The target is a DUF3791 domain-containing protein from Bacteroidales, and the sequence shown may be a single domain of it. Its binding site is a helical surface where nonpolar side chains lie among polar and charged ones.

Target sequence: MKTEPDIKDKVAYIIAVISEFAAAHSLTPSQAYRYLDRFKGIDFVNRFYNVEHTFSFEDVIEDLTAYCHRKGGALI

Starting binder, a 93-residue minibinder: MALSAEELERKVEILALLIKHTIADFPSQPPEVVKETVKALLEAVEDFIAAFIELGDPGDEPQAQALIRQAHRLQDLYRHYERRVRREEAARR

Predicted complex (target, then binder):
């Protein structure tokens, strides 16, 4: 491992983001996970962790929603 | 880490989904990557088990039992991929 982010901390963050995404869009945890997985949202959080984890969850969810939409998703 | 029971239950469901789909991808990934991924998932499972203990009754709750089963499964996977990494390193000639 070259960088300093603990993989455990990243896993915990991904879980928290998915939980907040579900709440923000009134989805069940299963619905939110499937949507984010399908439209590369989990990829986004994983790849941009170093920047995104410094933002509020509100900002992260906005970024994540826009990203998934660019990948073909259609949540309102 | 002080979680409400509702928050803990939601996050454990998400963790179970994450584990299931991550394990499905393991055959397509390098053994070293799989080993590190399993370690991170196991540590997350152990943290949620500890959170149930902090709430004061890990008992026979279905989610707590599921976490314990996942921890055993992940421990077995870690040992499997650790051995595989060692074999592949030893097999270079």
């Amino acid at each position: 491992m070259k960088t300093e982010p603990d993989i455990k901390d990243k896993v915990a963050y991904i879980i928290a983001v998915i939980s907040e995404f579900a709440a923000a869009h009134s989805l069940t945890p299963s619905q939110a996970y499937r949507y984010l997985d399908r439209f590369k949202g989990i990829d986004f959080v994983n790849r941009f962790y170093n920047v995104e984890h410094t933002f509020s969850f509100e900002d992260v969810i906005e970024d994540l929603t826009a990203y998934c939409h660019r990948k073909g998703g259609a949540l309102i | 880490m002080a979680l409400s029971a509702e928050e803990l239950e939601r996050k454990v469901e998400i963790l179970a989904l994450l584990i299931k789909h991550t394990i499905a991808d393991f055959p397509s990934q390098p053994p070293e990557v799989v080993k590190e991924t399993v370690k991170a998932l196991l540590e997350a499972v152990e943290d949620f088990i500890a959170a149930f203990i902090e709430l004061g009754d890990p008992g026979d709750e279905p989610q707590a039992q599921a976490l314990i089963r996942q921890a055993h499964r992940l421990q077995d996977l870690y040992r499997h991929y650790e051995r595989r990494v060692r074999r592949e390193e030893a097999a270079r000639r």

The binder's first helix initially lies against target Ile15, Ala16, Ile18, Ser19, Pro29, Ser30 and Tyr33, while its second meets target Ile7, Lys8 and Val11. All structures and binding outcomes here are computed, not measured. Each mutant is made from and compared with the template, the best design so far, and all substitutions are in the binder.

## Mutant 1

Do I14M and E43D bring about stronger binding than the template's?

Prediction: No, binding weakens. In the template, binder Ile14 nestles among target Ile15, Ile18, Ser19 and Pro29, and binder Glu43 rests against target Lys8. The mutant has no reliable pose. Flexible methionine may fit less snugly, or aspartate may be too short, but their effects cannot be separated.

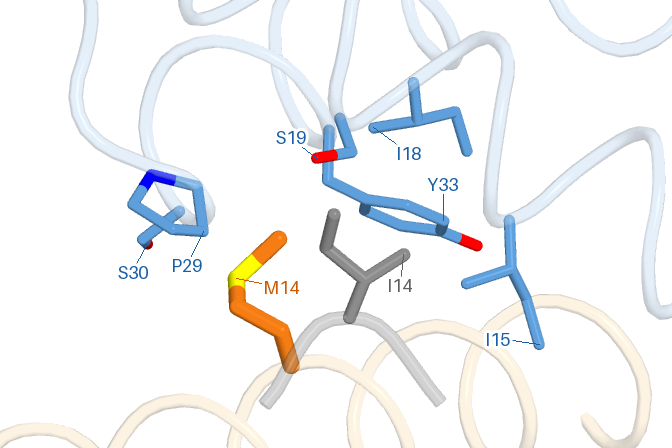
I14M, laid onto the template's pose near target Ile15, Ile18, Ser19 and Pro29, with the old side chain gray, the new one orange and target residues blue. Dashes in these pictures mark polar contacts in a single prediction; the text follows the consensus of the predictions, so the two can differ.

## Mutant 2

If R10I and E13R are introduced, does binding go down?

Prediction: No, it holds about steady. Binder Arg10 hydrogen-bonds to target Ser19 and, like binder Glu13, touches target Pro29. The mutant docks differently, with Ile10 against target Ile15 and Tyr33, and Arg13 against that same tyrosine. These new contacts may offset the lost ones.

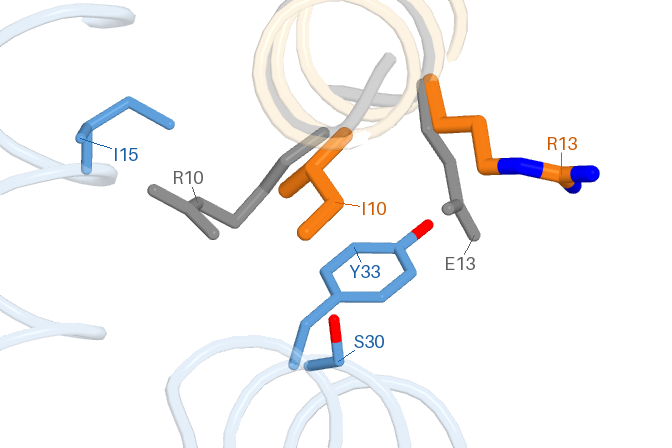
R10I and E13R near target Ile15, Ser30 and Tyr33, with the template laid onto the new pose.

## Mutant 3

Would L17N outcompete the template for the target?

Prediction: No, it would plausibly lose. Binder Leu17 lies against target Ser30 and Tyr33, whereas the asparagine mutant cannot be placed with confidence. A polar amide is probably a poor replacement for leucine beside the aromatic ring.

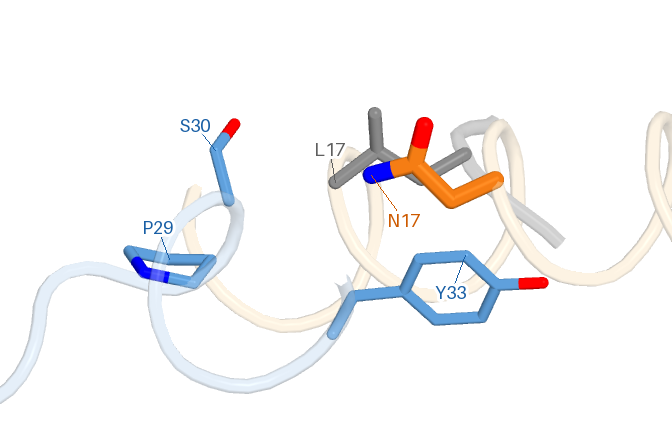
L17N near target Pro29, Ser30 and Tyr33.

## Mutant 4

Does K11R leave binding intact?

Prediction: Yes, and it improves it greatly. Binder Arg11 contacts target Ile15 and Ala16, just as lysine does. Elsewhere, binder Glu43 no longer sits near the like-charged target Asp6. Arginine's broad, flat tip may cover the surface better, though the contacts do not account for so large a gain. K11R enters the template.

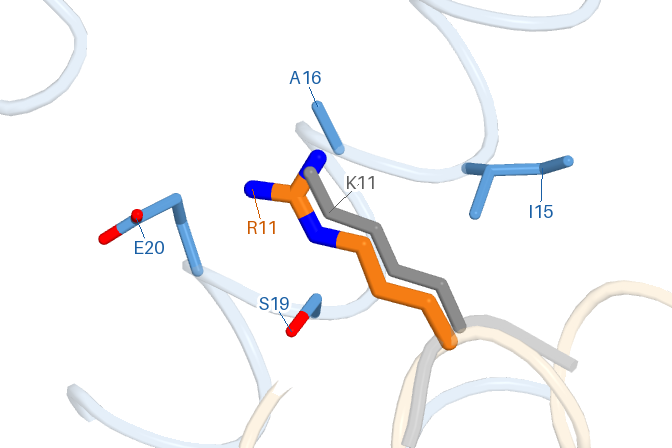
K11R near target Ile15, Ala16, Ser19 and Glu20.

## Mutant 5

Do R10K and L18T bring about stronger binding?

Prediction: No, binding weakens sharply, and no dependable pose emerges. Lysine keeps binder Arg10's charge but may not reproduce its contacts with target Ser19 and Pro29. Threonine offers less nonpolar surface than binder Leu18 to target Ile15 and Tyr33. Either could be responsible.

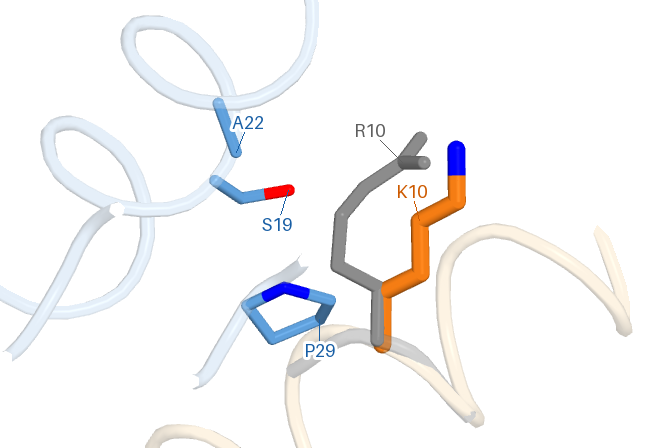
R10K near target Ser19, Ala22 and Pro29.

## Mutant 6

With R10V and L17W, does binding go down?

Prediction: Yes, it drops steeply, leaving the pose uncertain. Valine cannot make binder Arg10's side-chain hydrogen bond to target Ser19. Tryptophan may be too bulky for the space binder Leu17 fills beside target Ser30 and Tyr33. The blame cannot be assigned to one alone.

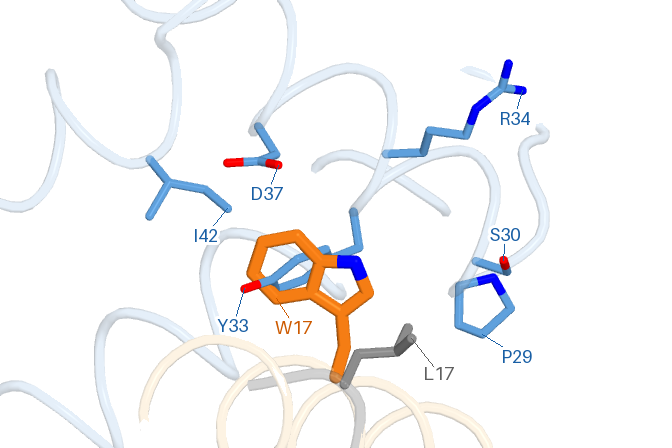
L17W, laid onto the template's pose near target Pro29, Ser30, Tyr33 and Arg34.

## Mutant 7

Would E13Q outcompete the template?

Prediction: Plausibly not, as they look evenly matched. Binder Gln13 touches target Pro29 as glutamate does, and binder Ala40 picks up a contact with target Lys8. The negative charge at position 13 seems dispensable. The template keeps Glu13.

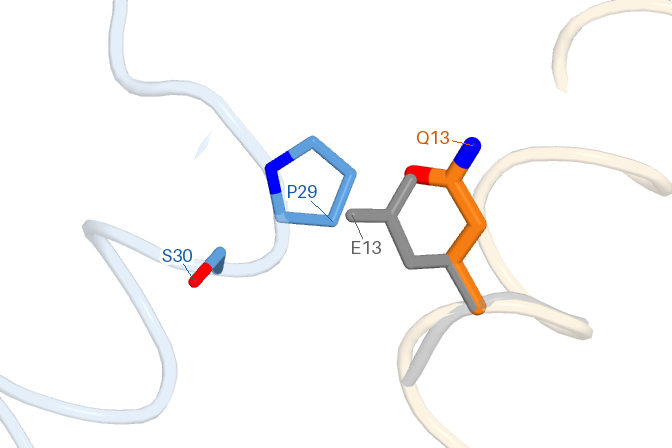
E13Q near target Pro29 and Ser30.

## Mutant 8

Does L18I leave binding intact?

Prediction: No, it impairs binding. Leucine and isoleucine at binder position 18 both meet target Ile15 and Tyr33, so the contacts do not explain the loss. Isoleucine branches closer to the backbone, which may suit the helix or the local packing less well.

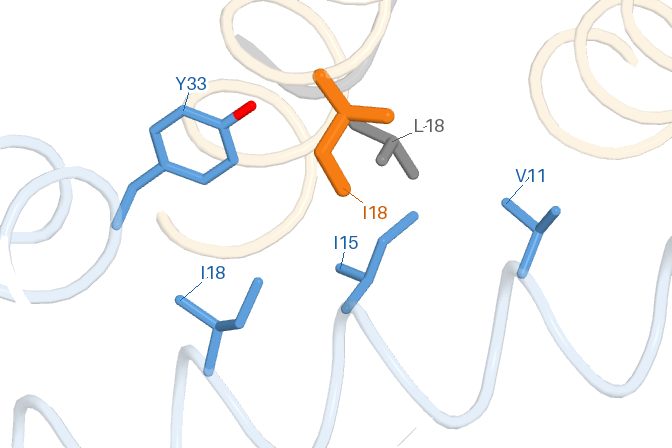
L18I near target Val11, Ile15, Ile18 and Tyr33.

## Mutant 9

Do L41M and E43Q bring about stronger binding?

Prediction: No, binding weakens. Binder Leu41 sits against target Val11, which methionine only grazes. Binder Glu43 rests on target Lys8, while glutamine finds no lasting partner. Looser packing and the loss of a negative charge near that lysine could both contribute.

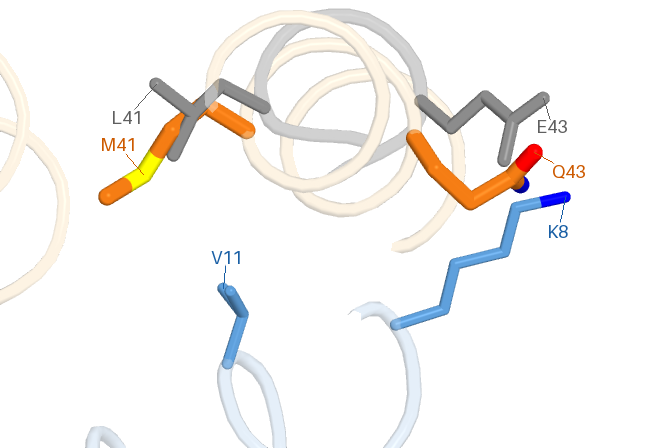
L41M and E43Q near target Lys8 and Val11.

## Mutant 10

If E7L and E43Q are introduced, does binding go down?

Prediction: Yes, it drops a long way. In the template, binder Glu7 hydrogen-bonds to target Ser19, despite lying near the like-charged target Glu20. Leucine removes both the repulsion and the bond, while E43Q again neutralizes a neighbor of target Lys8. With no trustworthy pose, the cause remains open.

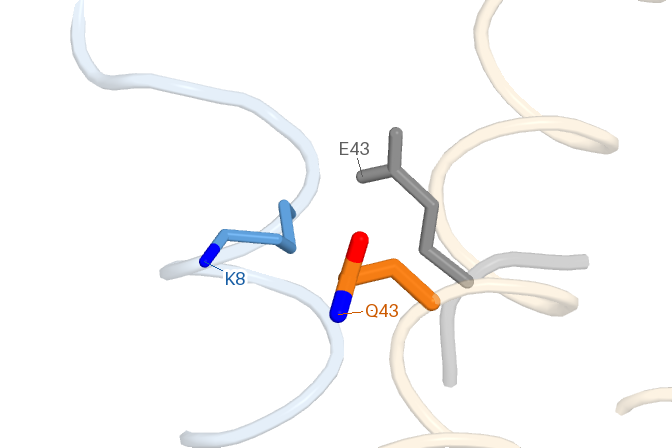
E43Q near target Lys8.

## Mutant 11

Would T37I outcompete the template?

Prediction: Yes, plausibly it would. Binder Thr37 has no persistent target contact, whereas isoleucine just brushes target Ile7. Binder Ala40 also gains target Lys8, although that contact brings no benefit in mutant 7. Extra nonpolar surface at the interface's edge is a possible explanation. T37I is carried forward.

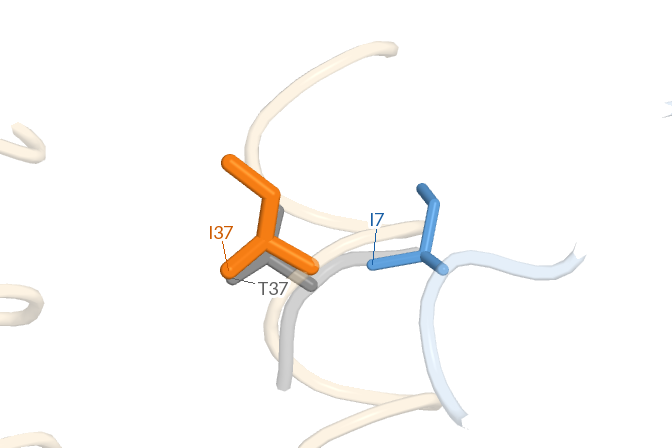
T37I near target Ile7.

## Mutant 12

Does R10S leave binding intact?

Prediction: No, it impairs binding severely. Binder Ser10 still hydrogen-bonds to target Ser19, but loses arginine's contact with target Pro29. Binder Glu7 also loses its bond to target Ser19. In this pose, a hydrogen bond from position 10 appears insufficient without arginine's reach and packing.

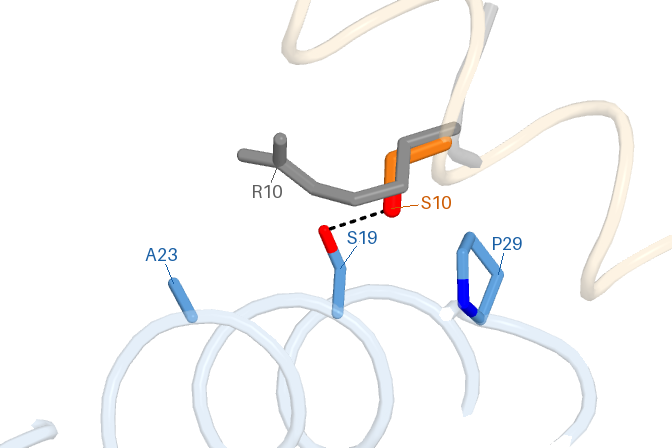
R10S near target Ser19, Ala23 and Pro29.

## Mutant 13

Does L41I bring about stronger binding?

Prediction: No, binding weakens. Binder Leu41 reaches target Val11, but isoleucine holds no consistent contact with the target. As the two are equal in size and similarly nonpolar, shape is the likely difference.

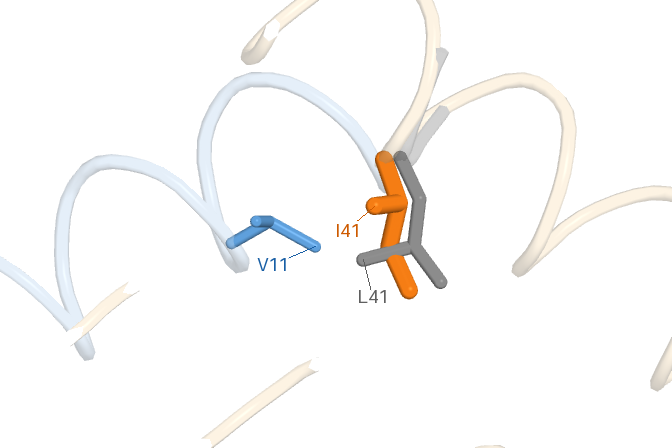
L41I near target Val11.

## Mutant 14

With R11S, does binding go down?

Prediction: Yes, it drops markedly. Binder Arg11 covers target Ile15 and Ala16, while serine only skims target Ile15 and Ser19. Binder Glu7's bond to target Ser19 and binder Ala40's contact with target Lys8 also disappear. A long side chain here may help seat the whole binder.

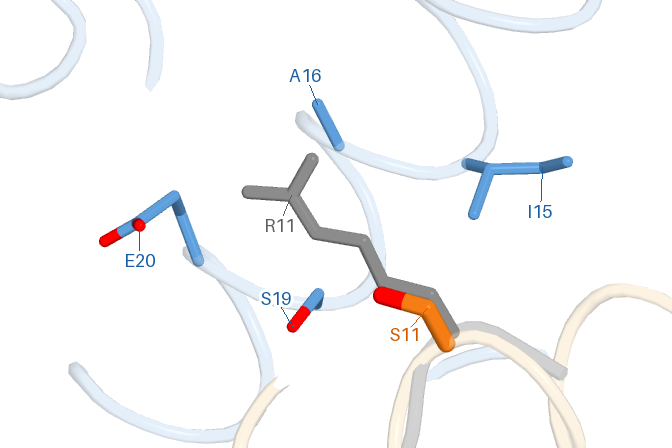
R11S near target Ile15, Ala16, Ser19 and Glu20.

## Mutant 15

Would the I14V and L41R mutant outcompete the template?

Prediction: No, it would plausibly lose by a wide margin, and it finds no convincing pose. Valine trims a carbon from binder Ile14, which meets target Ile15, Ile18, Ser19 and Pro29. Arginine puts a charge where binder Leu41 meets the nonpolar target Val11. Either change could disrupt packing.

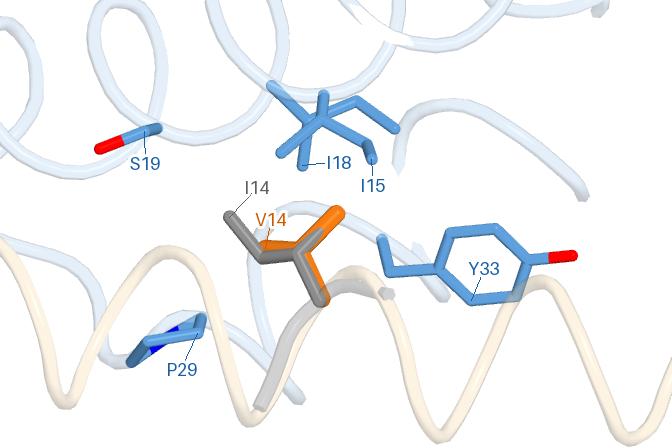
I14V near target Ile15, Ile18, Ser19, Pro29 and Tyr33.

## Mutant 16

Does A40Q leave binding intact?

Prediction: No, it impairs binding greatly. Binder Ala40 fits against target Ile7 and Lys8. Glutamine keeps only the first contact, and binder Leu41 loses target Val11. The larger side chain may prop the second helix away from the target.

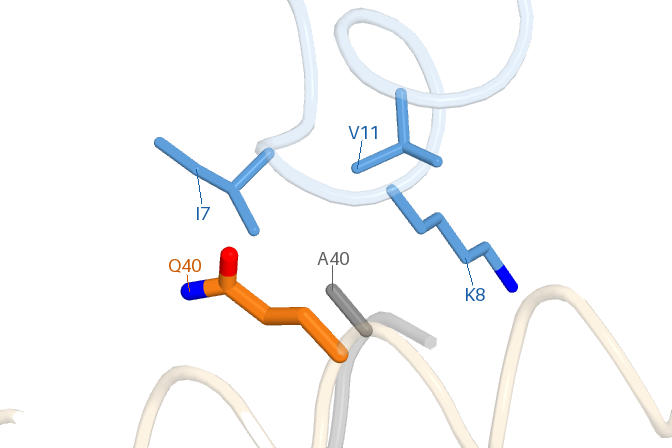
A40Q near target Ile7, Lys8 and Val11.

## Mutant 17

Do E13L and E43D bring about stronger binding?

Prediction: No, binding weakens. Binder Leu13 retains the contact with target Pro29, and binder Asp43 retains target Lys8. Aspartate also avoids the proximity to target Asp6 that Glu43 shows again in this template. Nothing in these contacts explains the decline.

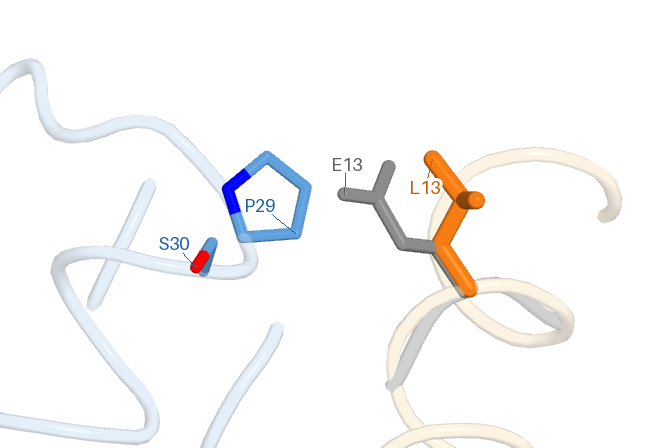
E13L near target Pro29 and Ser30.

## Mutant 18

If A44N and F48Y are introduced, does binding go down?

Prediction: No, it goes up. Binder Ala44 hardly reaches target Val11, whereas asparagine packs against target Val11 and Ala12 and hydrogen-bonds to the backbone of target Lys8. Binder Tyr48 meets target Ile15 as phenylalanine does, and binder Leu41 loses target Val11. The new hydrogen bond is an attractive explanation, but neither substitution is tested alone. Both are kept.

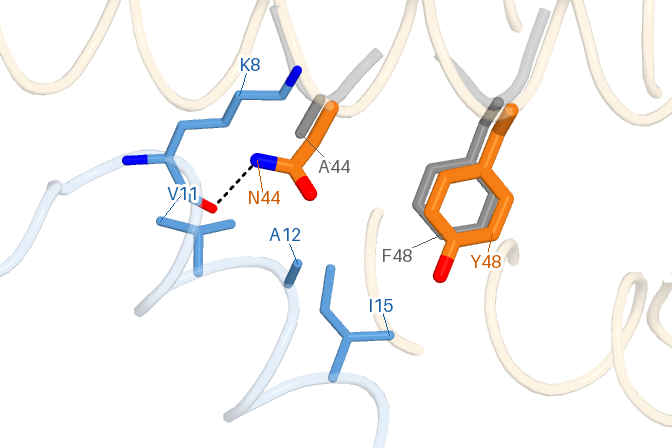
A44N and F48Y near target Lys8, Val11, Ala12 and Ile15.

## The resulting design

The best design overall carries K11R, T37I, A44N and F48Y. It is predicted to bind far better than the starting binder, with a confidently modelled interface.

Final sequence: MALSAEELERRVEILALLIKHTIADFPSQPPEVVKEIVKALLENVEDYIAAFIELGDPGDEPQAQALIRQAHRLQDLYRHYERRVRREEAARR

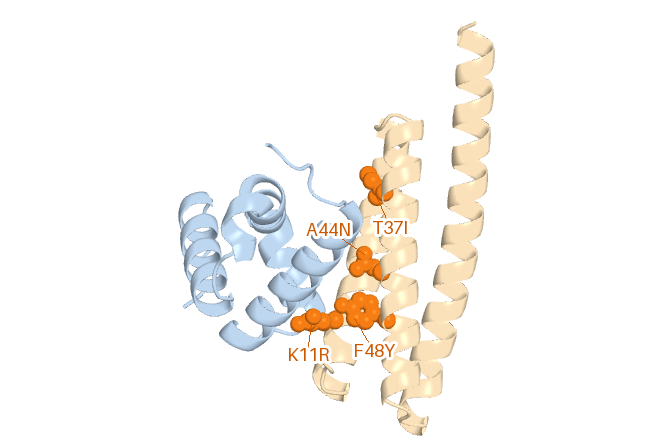
The final complex, with the target pale blue, the binder pale orange and side chains that differ from the start as orange spheres.

## What this target wants

On the binder's first helix, the predictions favor arginine at position 10, reaching target Ser19 and Pro29, and at 11, covering target Ile15 and Ala16. They favor Leu17 and Leu18 against target Tyr33. Ile14 sits centrally and is worth keeping, though it is only ever changed alongside another residue. Position 13 accepts glutamate or glutamine.

On the second helix, they favor isoleucine at 37, small alanine at 40, leucine at 41, and Asn44 together with Tyr48. Binder Glu43 and Asp47 flank target Lys8, the aspartate forming a salt bridge that no mutant tests.

The predictions argue against serine at 10 or 11, asparagine at 17 and a bulkier glutamine at 40. Even swapping leucine for isoleucine at 18 or 41 is disfavored, suggesting that this surface rewards a precise fit as well as nonpolar character.